Engineer: A tryptophan flanked by arginine stands out at this site on our target, a HEPN domain-containing protein from Rhodospirillaceae.

Target: MTAAERDIEAARRLLPEMPDQAIFHAQQAAEKMTRAVCEGEGLAVGRTHNIGQAAGSLPDGHVFKEDLLGLDSLSAAATAWRYPSPGGWFPAMPDPGDVEAALADIEALLPEIRDWLSER

Starting minibinder: RLPPNDMTRQELMQHHADDYMEWLEDFFAETPSPPSEAELAQAEYFLEFSLETLDFIERKYPN

Modelled complex:
């Protein structure tokens, strides 16, 4: 059981009451999954919290590249939440249903990545 | 079977704290020393974020 699986559990346990904190853990899970795939390909991934940057380093046509790039919306939402715009604007609280949909996508992808890593 | 709900309250709180601390350590590792006022404000914002989450976990899971 990996840190990404613990992030998924944490996100599920923070819903529906704290969707902003749940999306943080969803992003953490997606980031850890992306980093694991990059490391499985022998890629040097820096200390980045940008899923799109890390997944973008994967070869075109990689079995997980499009799926992981699809999770990049979590990076944008998490960044906007953590980094207020000039003038103090904060993003709206995420809809718990949207966070649950993102978690469902992550939960479908994680066992495929785990199986892929175990075969290497 | 997708992820079992196996963490105790303490394990859940610790996992959340570990994620937050790792993020903060990475943030300061990439920041020139001494940190600017903007970087300190961001760190305080992240601290408030983490404290709010821990507070919720304690209320929802009393043991």

Analyst: That is target Trp81, which meets the binder's second helix. All structures and binding outcomes here are computer predictions, not measurements. Each variant is built on, and compared with, the best design so far.

Engineer: Take p.Tyr20Ser with p.Phe49Arg. Binder Tyr20, in helix 1, has no lasting contact; Phe49, in helix 2, lies against target Gln21, Phe24 and Trp81. What happens?

Analyst: The pair is computed to be favorable and carries forward. Ser20 grazes target Phe24, while Arg49 keeps target Trp81 and forms a salt bridge with Asp20. That charge pairing plausibly helps, though neither mutation is isolated.

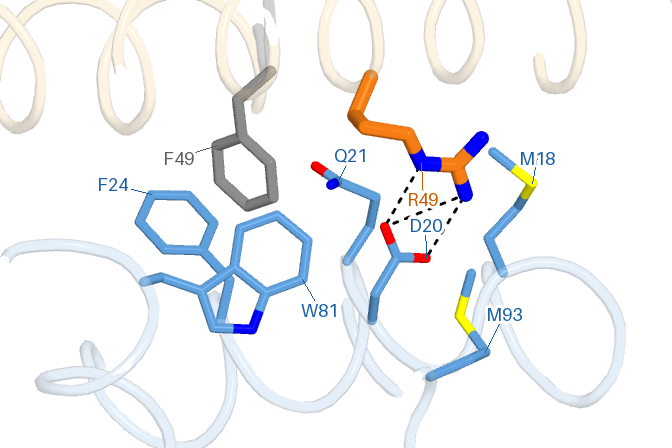
At p.Phe49Arg, the old side chain is gray, the new one orange, and target residues including Asp20 and Trp81 blue. The close-ups each come from a single predicted structure, whose polar contacts are dashed; a bond that most other predictions lack is treated as absent in the text.

Engineer: And p.Asp26Asn with p.Thr53Ile? Helix 1's Asp26 pairs with target Arg47 and hydrogen-bonds to His49; helix 2's Thr53 touches target Leu14 and Gln21.

Analyst: This is computed to be strongly unfavorable. Ile53 adds target Met18, but Asn26 merely rests against target Arg47. The lost salt bridge and hydrogen bond may be responsible, as may isoleucine's bulk.

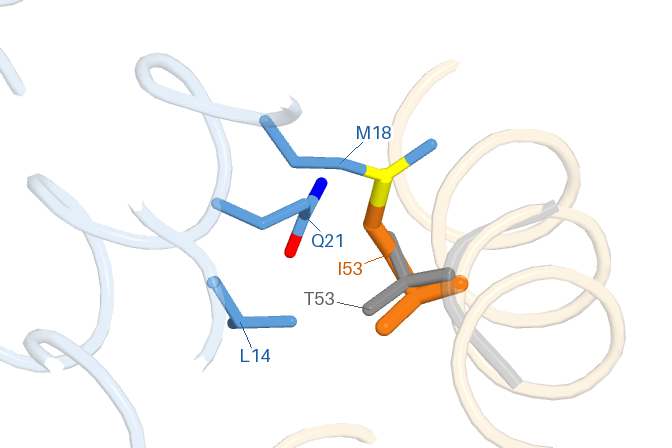
Target Leu14, Met18 and Gln21 surround p.Thr53Ile.

Engineer: What about p.Asn5His, where the binder's opening loop brushes target Glu9?

Analyst: It is computed to be neutral, so Asn5 stays. Histidine's contact is equally faint, probably too faint to matter.

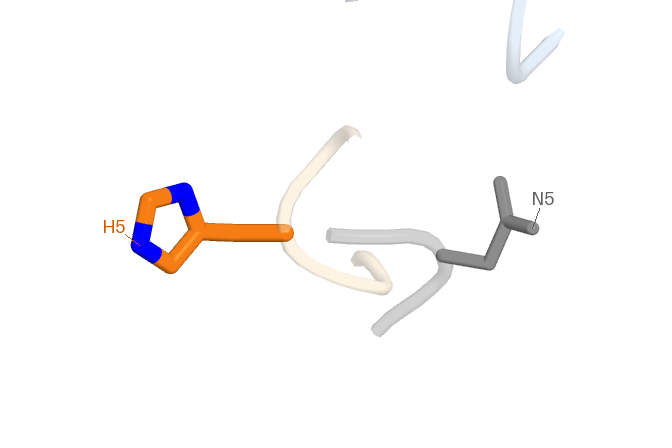
For p.Asn5His, the old binder is overlaid on the new pose.

Engineer: Consider p.Asp6Ile, p.Glu39Gln and p.Gln42Ser. Binder Asp6 hydrogen-bonds through its backbone to target Glu9, a like charge. In helix 2, Glu39 touches target Pro84, and Gln42 lines target Trp81 through Pro84, bonding to Trp81's backbone.

Analyst: Together they are computed to be neutral and are dropped. Ile6 adds target Glu5, Gln39 skims target Tyr83, and Ser42 retains only target Pro84. Gains and losses may cancel.

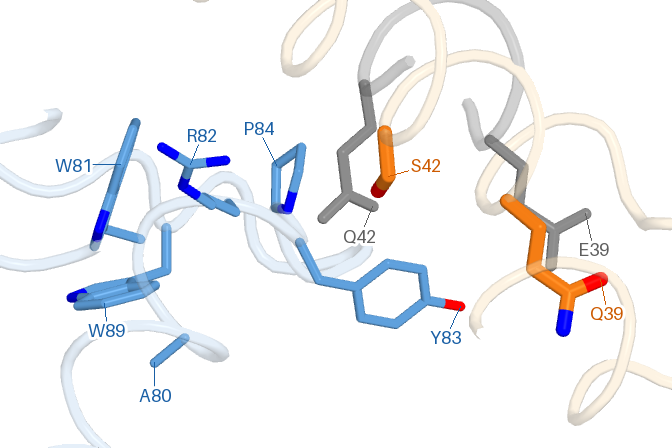
Mutations p.Gln42Ser and p.Glu39Gln appear with target Trp81, Arg82, Tyr83 and Pro84.

Engineer: How do p.Met7Glu and p.His15Phe fare? The binder's loop residue Met7 rests on target Arg6 and Glu9, with backbone hydrogen bonds to Glu9 and Arg13. Helix 1's His15 hydrogen-bonds to target Asp7.

Analyst: They are computed to be unfavorable. Binder Glu7 holds no steady contact, and Phe15 reaches target His25 but loses the bonds to Asp7. Either loss could account for it.

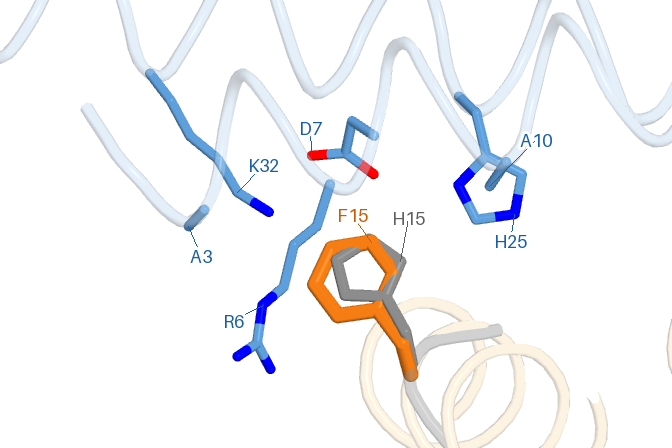
Target Arg6, Asp7 and His25 frame p.His15Phe.

Engineer: What of p.Glu39Phe, replacing the glutamate against target Pro84?

Analyst: Computed to be neutral, it is left behind. The ring finds no stable partner, suggesting that the Pro84 contact contributes little.

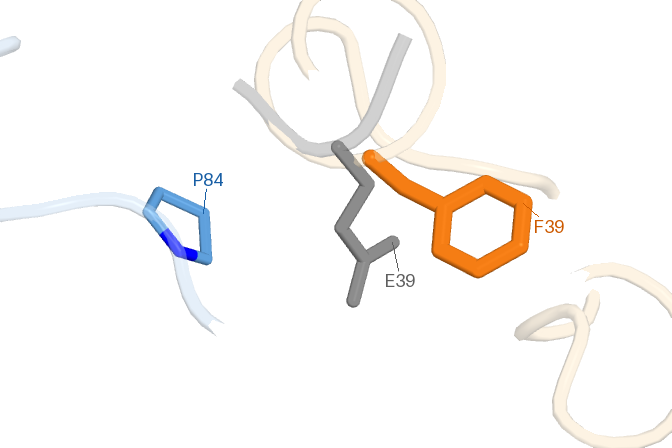
Mutation p.Glu39Phe is shown with target Pro84.

Engineer: Helix 1's Asp19 hydrogen-bonds to target His25 and pairs with Lys32, close to the target's acidic Asp7. What does p.Asp19Ser do?

Analyst: The effect is computed to be neutral, and Asp19 remains. Serine touches only target Phe24. Relief from charge repulsion may offset the lost bonds.

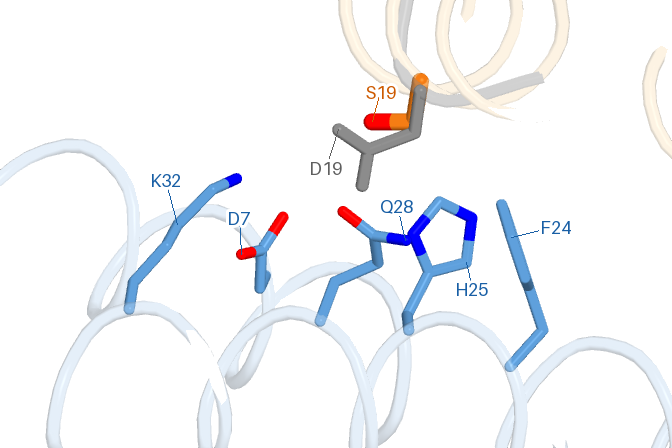
Around p.Asp19Ser are target Asp7, Phe24, His25 and Lys32.

Engineer: And p.Glu30His with p.Thr53Gly? Helix 1's Glu30 forms a salt bridge with target Arg82; binder Thr53 sits against target Leu14 and Gln21.

Analyst: That combination is computed to be neutral and is not kept. His30 grazes target Arg47, and Gly53 only skims target Leu14, Met18 and Gln21. Neither old side chain seems essential, though new contacts elsewhere could compensate.

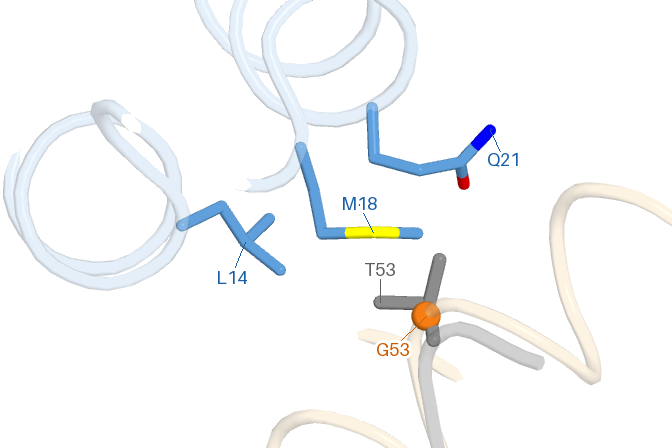
Mutation p.Thr53Gly faces target Leu14, Met18 and Gln21.

Engineer: Take p.Arg1Ser, p.Phe27Lys and p.Glu39Asp. The binder's terminal Arg1 bonds through its backbone to target Arg114, helix 1's Phe27 leans on target Arg82, and Glu39 meets target Pro84.

Analyst: The trio is computed to be favorable, becoming the best design so far. None of the new residues holds a steady contact, although binder Thr53 gains a hydrogen bond to target Gln21. The contacts offer no clear explanation.

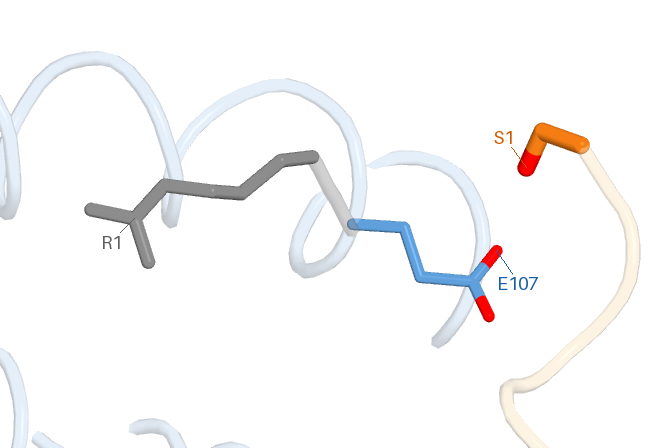
Mutation p.Arg1Ser appears with target Glu107, the old binder overlaid on the new pose.

Engineer: What about p.Pro3Gln with p.Arg49His? The binder's loop residue Pro3 has no regular partner, while Arg49 pairs with target Asp20.

Analyst: This variant is computed to be unfavorable. Gln3 brushes target Glu9, and His49 scarcely reaches target Asp20 and Gln21. Shorter and mostly uncharged, histidine loses the salt bridge, a likely but unisolated cause.

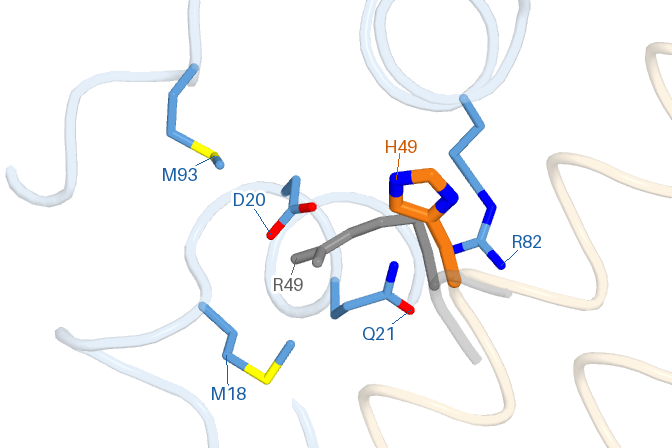
Target Asp20 and Gln21 lie beside p.Arg49His.

Engineer: And p.Met7Gln, changing the methionine on target Arg6 and Glu9?

Analyst: By itself, it is computed to be unfavorable. Binder Gln7 keeps no lasting contact, and neighboring Asp6 loses its backbone bond to target Glu9. Since glutamate also lets go here, methionine's nonpolar chain probably anchors the loop.

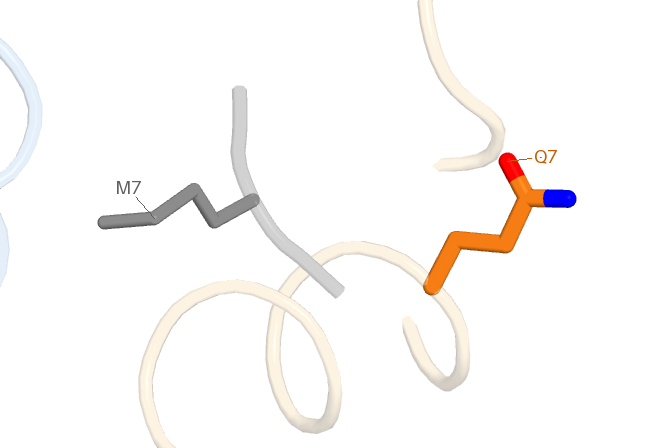
The old binder is superimposed on the new pose at p.Met7Gln.

Engineer: Consider p.Pro3Trp with p.Tyr45Leu. Binder Pro3 is unengaged, and helix 2's Tyr45 lies on target Phe90 and Pro91.

Analyst: The result is computed to be neutral, so neither stays. Trp3 bonds to target Glu5's backbone and spreads over Ile8, Glu9, Glu107 and Leu110. Leu45 keeps only target Phe90, and binder Glu22 releases target Arg47, perhaps cancelling any gain.

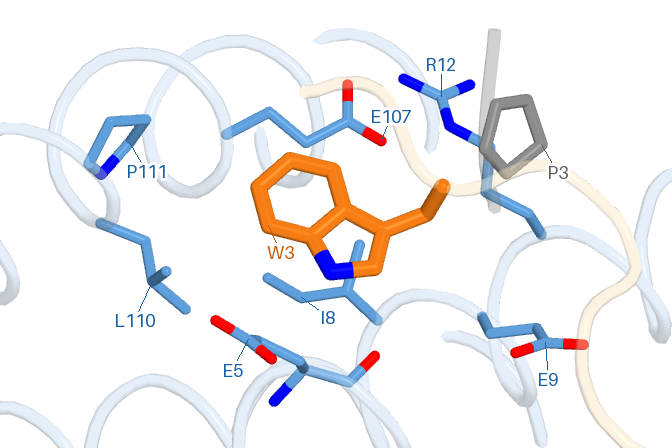
Mutation p.Pro3Trp sits among target Glu5, Ile8, Glu9, Glu107 and Leu110.

Engineer: How does p.Asp6Ser fare? Binder Asp6 has just its backbone bond to target Glu9.

Analyst: It is computed to be favorable and is adopted. Ser6 keeps that bond and adds side-chain hydrogen bonding to Glu9. A hydroxyl likely suits this carboxylate better than another acid does, and offers a bond that isoleucine's side chain cannot.

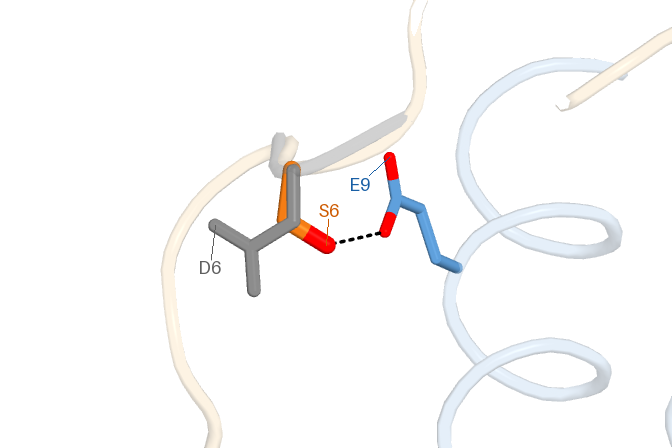
Target Glu9 is drawn beside p.Asp6Ser.

Engineer: What of p.Ser1Thr with p.Tyr61Ser? Binder Ser1 grazes target Arg114; Tyr61, in the binder's tail, rests on target Arg13.

Analyst: These are computed to be unfavorable. Thr1 has no steady partner, Ser61 hydrogen-bonds to target Arg13, and binder Lys60 loses its bonds to target Arg13 and Glu17. A small polar group may be a poor substitute for the ring's packing.

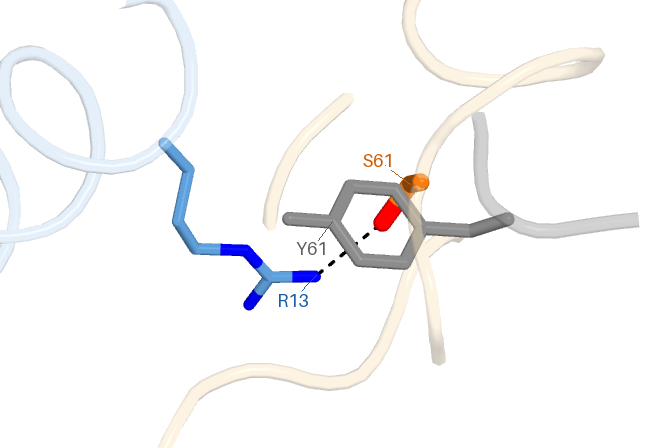
Mutation p.Tyr61Ser appears next to target Arg13.

Engineer: And p.Glu22Leu with p.Tyr61Glu? Helix 1's Glu22 forms a salt bridge with target Arg47, while Tyr61 lies against target Arg13.

Analyst: The pairing is computed to be unfavorable. Leu22 loses hold of the target, while Glu61 trades packing for a salt bridge with Arg13. Either could matter, though Glu22's bridge also disappears in a neutral variant.

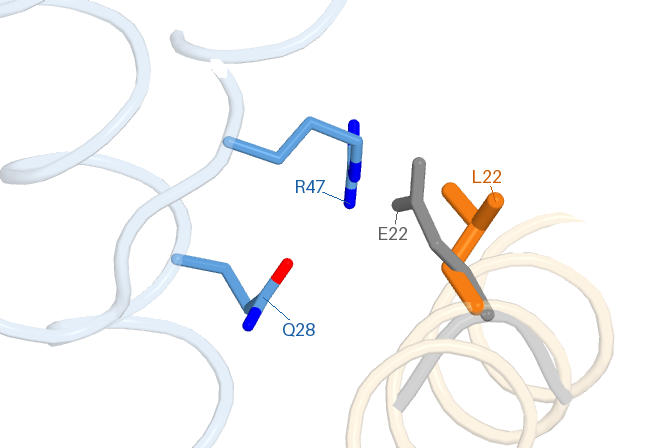
Target Gln28 and Arg47 accompany p.Glu22Leu.

Engineer: What about p.Leu2Asn with p.Tyr61Leu? The binder's loop residue Leu2 touches target Ile8, Glu107 and Leu110, and Tyr61 meets target Arg13.

Analyst: Together they are computed to be favorable, and both are kept. Asn2 has no lasting contact, while Leu61 preserves packing against target Arg13. Binder Lys60 loses its bonds here too, so that packing may be what separates leucine from serine and glutamate. Neither mutation can take sole credit.

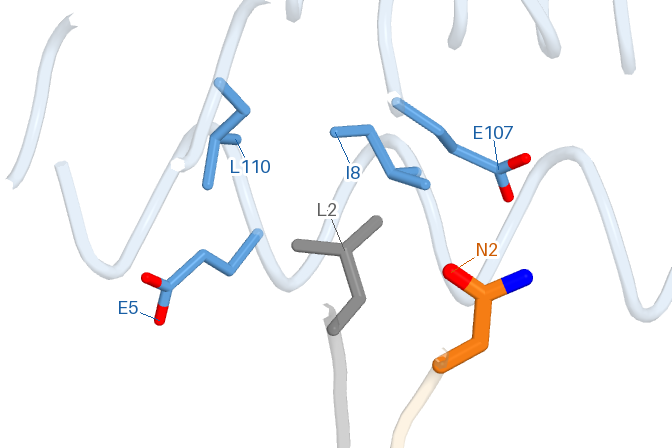
Mutation p.Leu2Asn is shown with target Ile8, Glu107 and Leu110.

Engineer: Which design ranks highest overall?

Analyst: That last variant, predicted to bind far better than the start, with a confidently modelled interface. It carries p.Arg1Ser, p.Leu2Asn, p.Asp6Ser, p.Tyr20Ser, p.Phe27Lys, p.Glu39Asp, p.Phe49Arg and p.Tyr61Leu.

Its sequence: SNPPNSMTRQELMQHHADDSMEWLEDKFAETPSPPSEADLAQAEYFLERSLETLDFIERKLPN

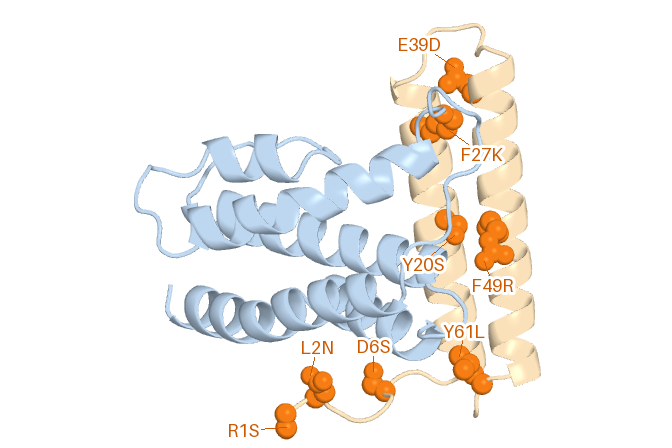
The final complex shows the target in pale blue and the binder in pale orange, with side chains that differ from the start as orange spheres.

Engineer: So what does this target want from a binder?

Analyst: The predictions most directly favor binder Met7 against target Arg6 and Glu9, and Ser6 donating a hydrogen bond to that glutamate. Combined mutations suggest a long cation at binder position 49 for target Asp20, an acid at 26 for target Arg47 and His49, a hydrogen-bonding group at 15 for target Asp7, and a nonpolar side chain at 61 along target Arg13. In the modelled complex, binder Gln42, Tyr45 and Phe46 also enclose target Trp81, while binder Phe56 and Ile57 cover target Leu14.

The predictions argue against polar replacements for Met7 and, less certainly, against removing the charges at binder positions 26 and 49 or putting serine or glutamate at 61. Extra contacts alone do not guarantee better predicted binding.